# Side-chain swaps in a nanobody against dTDP-4-dehydrorhamnose 3,5-epimerase

The target is dTDP-4-dehydrorhamnose 3,5-epimerase: MGNKLNIKKLPLLDSFLITPNSFKDDRGFFARVYCTEELSSITDKPFLQVNQSLSYKKGTVRGMHFQHPPHSEIKIVKCISGSIFDVIIDIRKNSPTFLQWHGEVLSRKNMNMLYVPEGFAHGFQALTDDCEILYFNSQLYAPESEGILNAKDPSIGIDWPDEITTISDKDSNAPYITNFNGLYI

The starting nanobody, numbered sequentially along its chain: QVQLVETGGGLVQPGGSLRLSCTASGYTYTIITSNWVRQAPGKGLEWLSGIYESDGSTYYVDSVKGRFTISRDNAKNTLYLQMNSLQPDDTAVYFCARRVLDKEIMSSKLYWGQGTQVTVSS

Co-folded model of the target and the binder:
């Protein structure tokens, strides 16, 4: 019975919210957070690396990031400490949800994970201090394929819940979209 | 459901002016941004200008800054683009695009008009 991961369809096409079922006792909890068998209903891609980040300050923004084909990637994003507002943007050319965004609260407490399809841009805002995030990636990092959308771009119009306090120079200096065609996936 | 209707396109000589209008109807959610986007023949989309509905702040791409002005009339639910000093390179179909937020699920939807043709030719 493959029911350790609850998988719920989200408004943007091919995106999902994944919630592990935890088993609790007086010592704490145990949860399966990744399973190729249970994920087989939504992808046949293996996940090739897992990365971790720590964001010290509430209001920190990281994003909006993607990789160009042929190095496009699926991500599963999990907050393991603190709480984040996680945002995905569908940038697939000809998608019925092209340039729409969706936000989810991911936290240590709710254990929610966001499944980000290929051809999506991803970023988040820390809602607490000391947010720790795990990223499961279906593709290796390819710096020559890296793409960035500006998190403040009014043409994307993300409604961030807090003032942006910390953002990298690379992310903050990303140009606003002008001649944007989306990705062929 | 939001419906957007653009008007005001047409043929104009170089150096001329046009004003585009985009009237919204039938919506049940908050519009958070409104944009003008154009598509020249054989080209992709070019995002020209935007306005945040909450505070009226505006943005312009460099190629139109100083020549184009985005504005709105909330009583008429209408977005405008005043286009001055038009050049042949401005020839395109012009779309209004308005973003609606569903706060219950924190998702945006992007609505597009049908477009209006602007042709700048002597």
């Amino acid at each position: 019975m493959g029911n350790k991961l609850n998988i719920k369809k989200l408004p943007l096409l091919d995106s999902f919210l994944i919630t592990p079922n935890s088993f609790k006792d007086d010592r704490g909890f145990f949860a399966r957070v990744y399973c190729t068998e249970e994920l087989s209903s939504i992808t046949d891609k293996p996940f090739l690396q897992v990365n971790q980040s720590l964001s010290y300050k509430k209001g920190t923004v990281r994003g909006m990031h993607f990789q160009h084909p042929p190095h496009s990637e699926i991500k599963i994003v999990k907050c393991i400490s603190g709480s984040i507002f996680d945002v995905i943007i569908d940038i697939r050319k000809n998608s019925p949800t092209f340039l729409q965004w969706h936000g989810e609260v991911l936290s240590r407490k709710n254990m929610n994970m966001l499944y980000v399809p290929e051809g999506f841009a991803h970023g988040f805002q820390a809602l607490t201090d000391d947010c720790e995030i795990l990223y499961f990636n279906s593709q290796l990092y390819a710096p020559e394929s890296e793409g960035i959308l500006n998190a403040k771009d009014p043409s994307i119009g993300i409604d961030w819940p807090d003032e942006i306090t910390t953002i990298s120079d690379k992310d903050s200096n990303a140009p606003y979209i002008t001649n944007f065609n989306g990705l062929y996936i | 459901q939001v419906q957007l209707v653009e008007t005001g396109g047409g043929l104009v000589q170089p150096g001329g002016s046009l004003r585009l209008s985009c009237t919204a109807s039938g919506y049940t959610y908050t519009i958070i941004t409104s944009n003008w986007v154009r598509q020249a023949p054989g080209k992709g989309l070019e995002w020209l200008s935007g306005i945040y509905e909450s505070d009226g702040s505006t943005y312009y791409v460099d190629s139109v800054k100083g020549r184009f002005t985005i504005s709105r009339d909330n009583a008429k639910n209408t977005l405008y683009l005043q286009m001055n000093s038009l050049q042949p390179d401005d020839t395109a179909v012009y779309f209004c695009a308005r973003r609606v937020l569903d706060k219950e699920i924190m998702s945006s939807k992007l609505y597009w008009g049908q477009g209006t043709q602007v042709t700048v030719s002597s």

All structures and binding effects described here are computed predictions rather than measurements.

## 1. K109P

The binder's K109, in CDR3, only grazes target Q100 and is swapped for proline. Predicted affinity decreases sharply, and lysine stays. The variant cannot be placed reliably on the target. With so little contact to lose, the likely cause is the backbone, which proline constrains and deprives of an amide hydrogen.

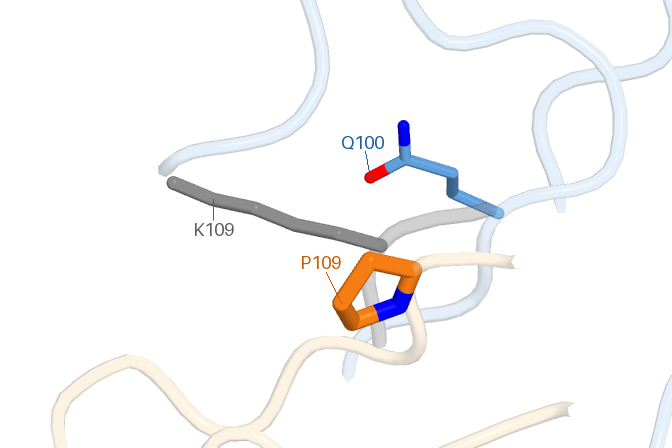
K109P beside target Q100, with the old side chain in gray, the new one in orange and the target in blue. These views use one predicted model apiece and draw its polar contacts as dashes; the text goes by what most predictions agree on, which may be fewer bonds.

## 2. R99Y

Tyrosine replaces binder R99, a CDR3 residue that hydrogen-bonds to the backbone of target L99, S155 and I156 and lies against W101, I156 and G157. The result is a large decrease in predicted affinity, and the swap is dropped. No dependable binding geometry emerges. A rigid ring probably fits poorly where the flexible arginine threads along the target backbone.

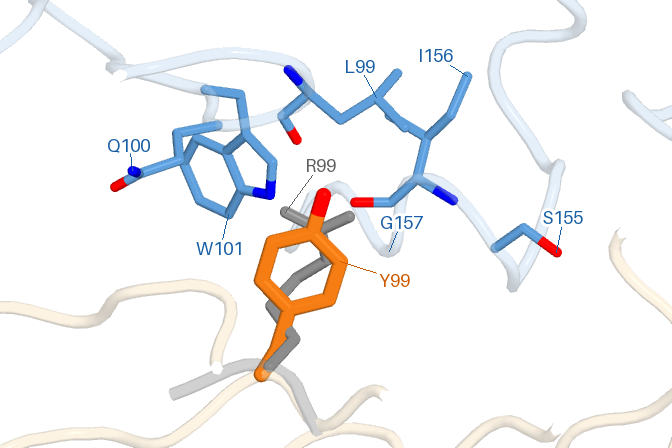
R99Y overlaid on the parent's pose, with target L99, W101, S155, I156 and G157.

## 3. M106H

In CDR3, binder M106 rests against target F85 and pairs its backbone with target G103. With histidine here, predicted affinity decreases steeply, so methionine remains. Histidine keeps both interactions and adds packing against G103, but binder W47 and R99 lose their packing against target T178 and G157, respectively. A polar ring may suit the phenylalanine less well than a pliable, nonpolar chain does.

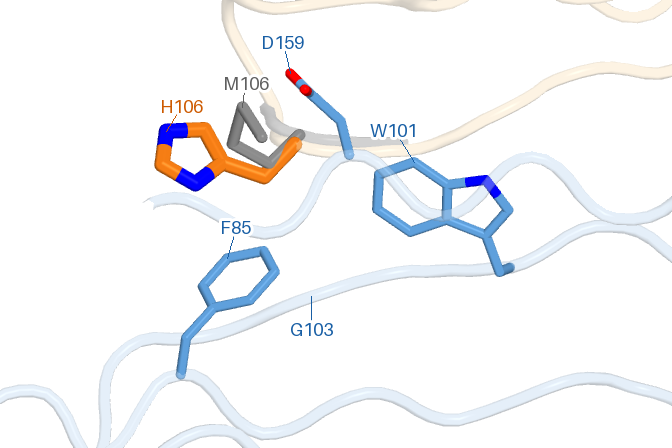
M106H with target F85, W101, G103 and D159.

## 4. S108R

Binder S108, also in CDR3, sits against target W101 and hydrogen-bonds to its backbone. Swapping it for arginine greatly decreases predicted affinity, leaving the parent sequence unchanged. The variant has no convincing bound arrangement, which suggests that a long, charged side chain lacks room where the two backbones meet.

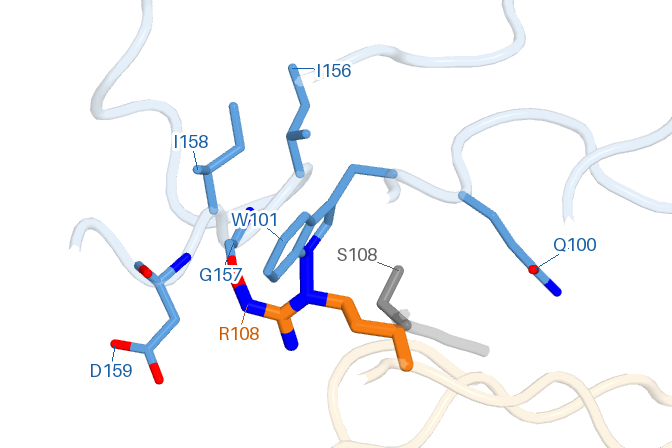
S108R with target Q100, W101 and I156 through D159.

## 5. S107T

The neighboring binder residue, S107, hydrogen-bonds to target H102 and is changed to threonine. Predicted affinity increases, and S107T enters the parent sequence. Threonine preserves the bond and also touches target P11. Elsewhere, the backbone of binder M106 gains a hydrogen bond to target H102, and binder L110 meets target L99. The added methyl group plausibly supplies nonpolar contact, while branching at the beta carbon may steady an extended backbone.

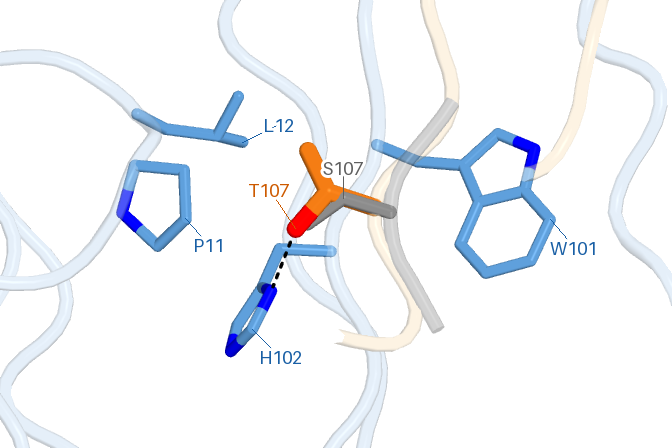
S107T with target P11, L12, W101 and H102.

## 6. I105M

Methionine takes the place of binder I105, a CDR3 residue that leans on target P11 and bonds through its backbone to target H102. Predicted affinity decreases, and isoleucine is retained. Both local contacts survive, but binder R99 no longer packs against target W101, nor binder L110 against target L99. Removing the beta branch may loosen the surrounding loop.

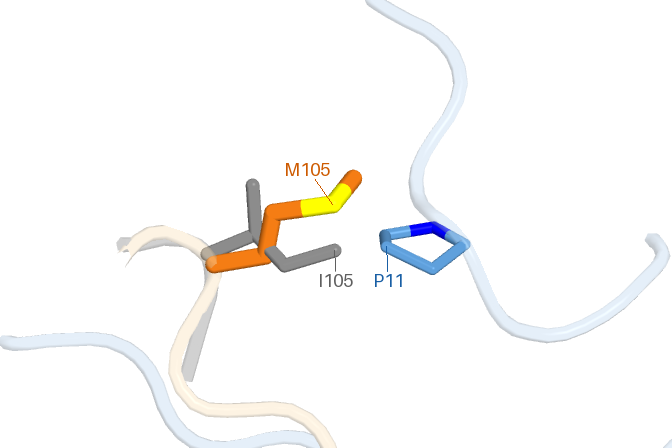
I105M beside target P11.

## 7. G50R

Binder G50, in CDR2, makes only glancing contact with target P154. Arginine at this position brings a large decrease in predicted affinity and is not kept. The modelled complex becomes uncertain. Glycine probably leaves space for the target loop, space that arginine would crowd.

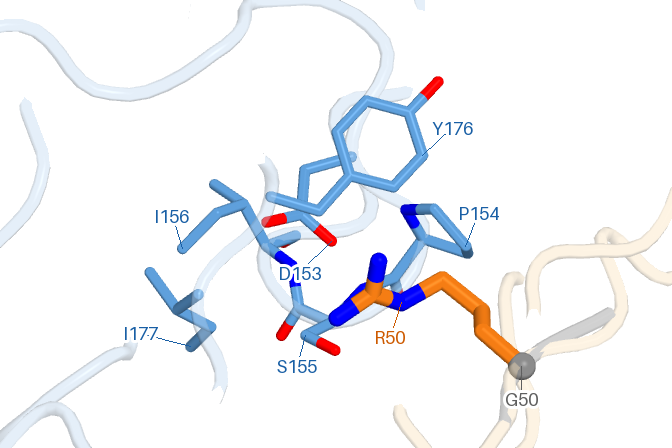
G50R overlaid on the parent's pose, with target D153 through I156, Y176 and I177.

## 8. Y59R

The ring of binder Y59, in CDR2, lies against target P154 and Y176. When arginine replaces it, predicted affinity decreases markedly, so the parent sequence keeps tyrosine. The variant finds no well-defined position on the target. The two target rings likely favor a broad aromatic partner over a flexible, charged one.

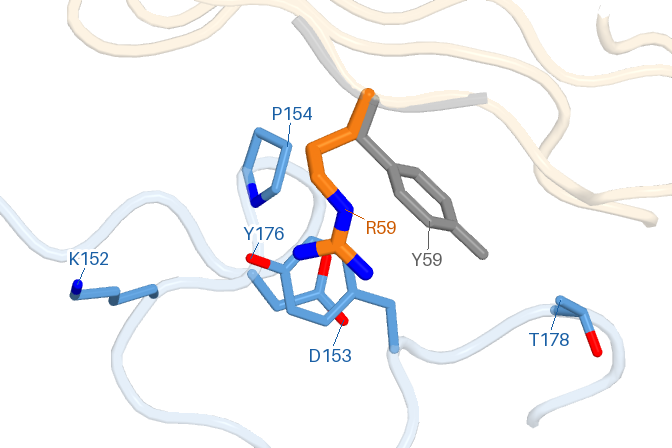
Y59R overlaid on the parent's pose, with target residues including P154 and Y176.

## 9. R99H

This variant puts histidine in place of binder R99, which bonds to the backbone of target L99, S155 and I156 and touches W101, I156 and G157. Predicted affinity decreases sharply, and the swap is discarded. As with tyrosine, the binding geometry is unresolved. The two results suggest that a ring is the unsuitable feature, even a fairly small one.

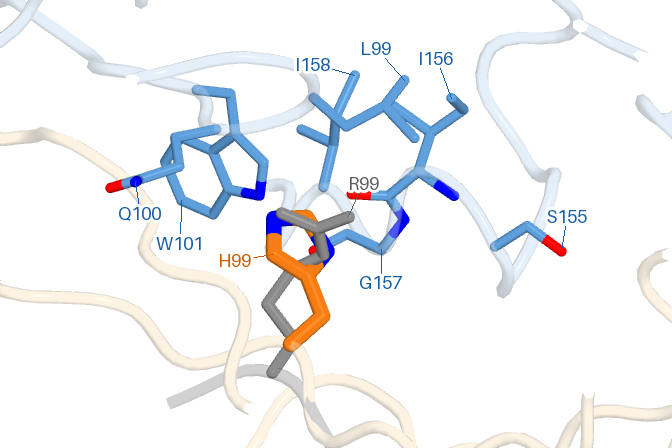
R99H overlaid on the parent's pose, with target L99 through W101 and S155 through I158.

## 10. S108G

Binder S108 now hydrogen-bonds to both the backbone and the side chain of target W101, besides resting against it. The swap to glycine increases predicted affinity and joins S107T in the parent sequence.

Only the bond between backbones remains at this position, and contacts shift elsewhere. Binder I32 reaches target G157, and framework residues V37 and L45 meet target F180. In exchange, binder W47 parts from target L99 and I177, and binder V61 from target T178. Removing the side chain seems to let the nanobody settle differently, with a benefit that outweighs the lost bonds.

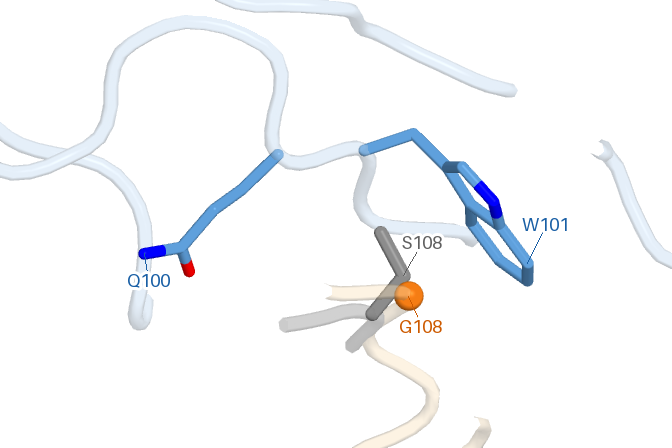
S108G with target Q100 and W101.

## 11. K103R

Binder K103, in CDR3, has no persistent contact with the target and is exchanged for arginine. Predicted affinity is essentially unchanged, and lysine stays. Arginine just brushes target D159, apparently too lightly for the opposite charges to contribute much.

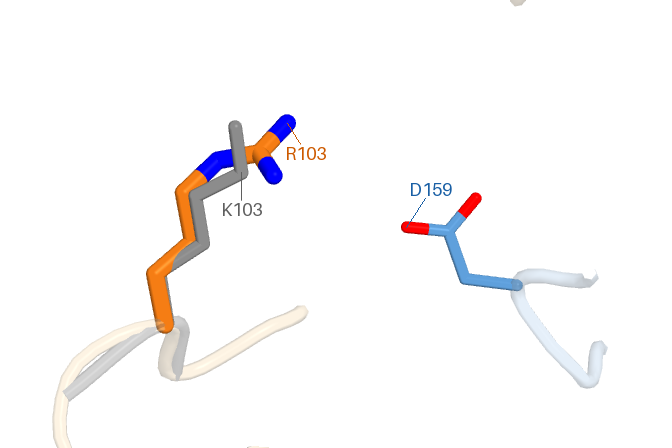
K103R beside target D159.

## 12. N35L

In CDR1, binder N35 hydrogen-bonds to the backbone of target P154 and S155 and sits against S155. Leucine leaves predicted affinity about level and is not adopted. It still touches S155 but cannot make the side-chain bonds. Binder W47 regains target L99 and I177, and the backbone of binder L45 bonds to target N181. Meanwhile, binder V37 and L45 leave target F180, and binder I32 leaves target W101. These gains and losses may roughly cancel.

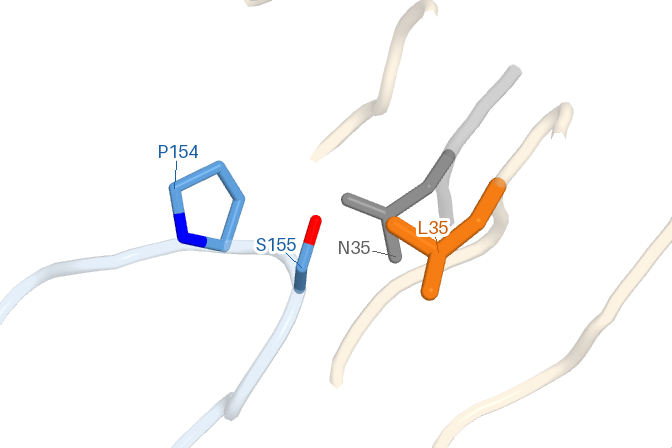
N35L with target P154 and S155.

## 13. T107I

Isoleucine replaces binder T107, the hydrogen-bond partner of target H102. Predicted affinity holds about steady, so threonine remains. Isoleucine trades the bond for packing against target L12, while the contacts gained and lost elsewhere with S108G revert. The hydroxyl thus appears replaceable, and the advantage over serine may lie in the branched shape that threonine and isoleucine share.

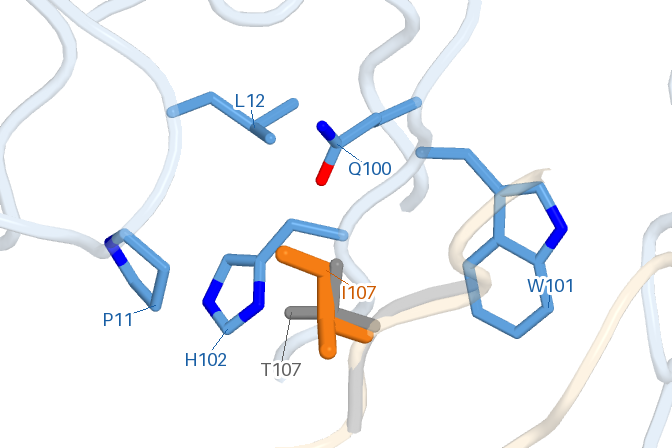
T107I with target residues including P11, L12 and H102.

## 14. Y52R

Binder Y52, in CDR2, lies against target K152 and P154 and hydrogen-bonds to the K152 backbone. A steep decrease in predicted affinity follows its swap to arginine, and tyrosine is kept. Arginine scarcely reaches P154. Binder T33 also loses its hold on that proline, and binder I32 loses target W101, although binder W47 recovers target L99 and I177. The aromatic ring probably seats this target loop against both CDR1 and CDR2.

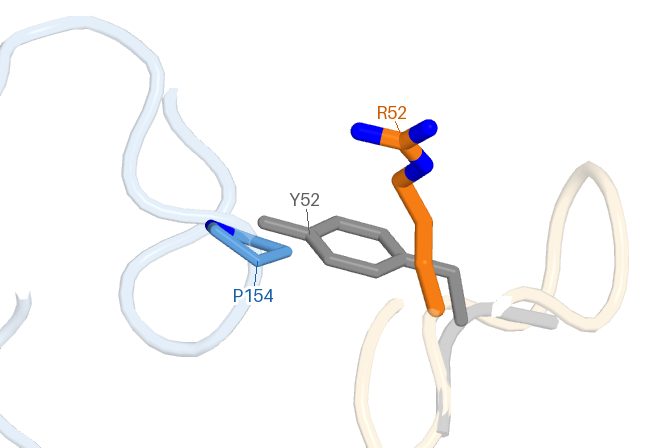
Y52R beside target P154, with the parent overlaid on the variant's pose.

## 15. R99T

Threonine is substituted for binder R99, with its bonds to the backbone of target L99, S155 and I156 and its packing against W101, I156 and G157. Predicted affinity increases, and R99T is carried forward.

Threonine keeps just the bond to I156 and the contact with G157. Nearby, binder N35 gains packing against target P154 and gives up its bond to target S155. The contacts alone do not explain the gain. Possibly a compact polar residue serves the target backbone without the bulk of a ring or the cost of burying and immobilizing a charged chain.

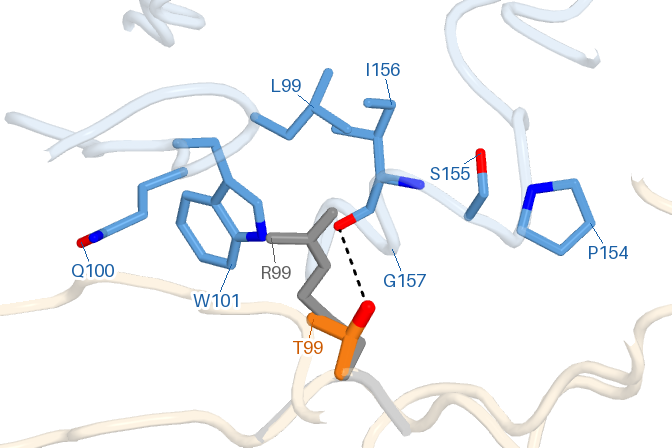
R99T with target L99 through W101 and P154 through G157.

## 16. G108N

Binder G108 meets target W101 solely through a hydrogen bond between backbones. With asparagine in its place, predicted affinity decreases greatly, and glycine stays. Asparagine keeps that bond, adds another to the W101 backbone and presses against target Q100 and W101. However, binder V37 and L45 lose target F180, and binder N35 loses its packing against target P154. Bulk here seems to buy local contacts at the expense of the wider fit.

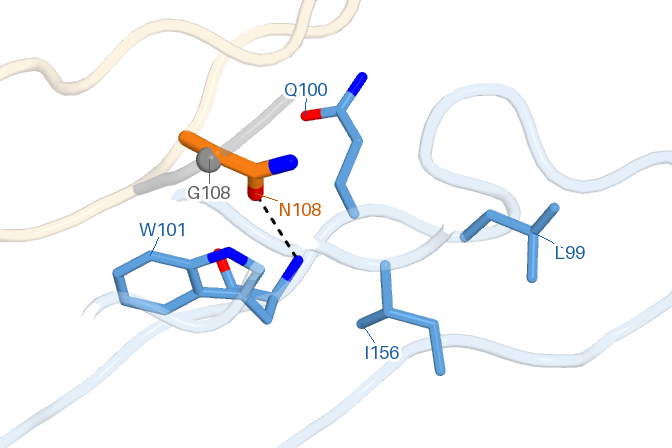
G108N with target L99, Q100, W101 and I156.

## 17. I105T

Binder I105, which touches target P11 and bonds through its backbone to target H102, becomes threonine. There is no appreciable change in predicted affinity, and the parent sequence stands. Threonine reproduces both contacts. Set beside the methionine variant, this suggests that beta branching matters more here than a large nonpolar surface.

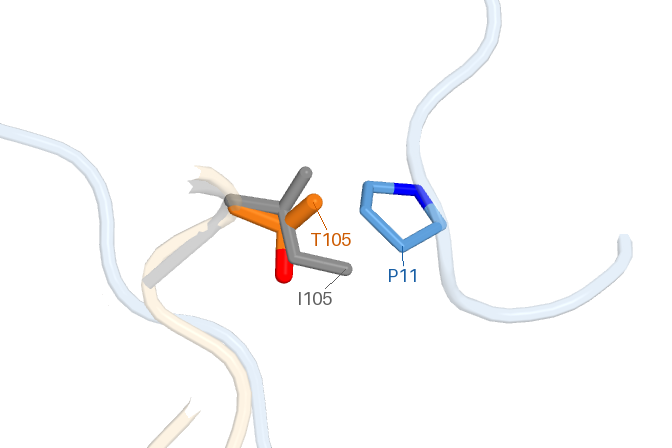
I105T beside target P11.

## The resulting design

The best design combines R99T, S107T and S108G. Its modelled interface is well defined, and its predicted affinity is far higher than that of the starting nanobody.

Its sequence: QVQLVETGGGLVQPGGSLRLSCTASGYTYTIITSNWVRQAPGKGLEWLSGIYESDGSTYYVDSVKGRFTISRDNAKNTLYLQMNSLQPDDTAVYFCARTVLDKEIMTGKLYWGQGTQVTVSS

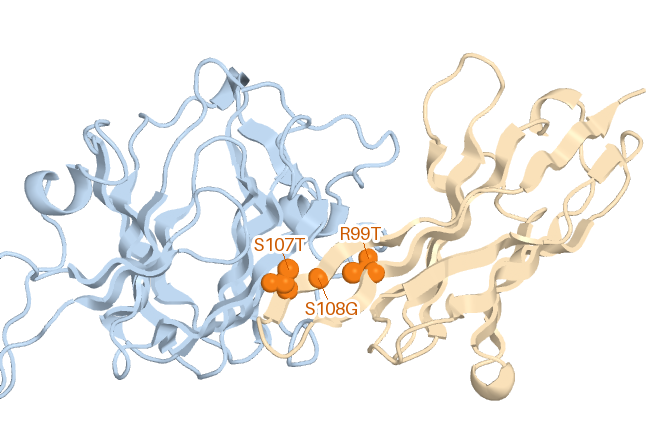
The whole final complex, with the target in pale blue, the binder in pale orange and the side chains changed by R99T, S107T and S108G as orange spheres.

## What the target wants from a binder

The predictions favor a CDR3 that pairs its backbone with the target strand from W101 to G103. On the binder, they prefer beta-branched residues at 105 and 107, methionine at 106 against target F85, and glycine at 108.

The target loop from K152 to G157 provides another anchor. Here the models favor aromatic side chains at binder 52 and 59 around target P154, glycine at binder 50, and a small hydrogen-bonding residue at binder 99. Nonpolar framework residues V37, L45, W47 and W112 gather around target F180, although no variant tests them directly. Binder positions 35 and 103 tolerate the swaps tried.

The predictions disfavor rings at binder 99, arginine at 50, 52 or 59, methionine at 105, histidine at 106, larger side chains at 108 and proline at 109. At 99 and 108, they reward the smallest residue tried, even though it makes fewer contacts of its own.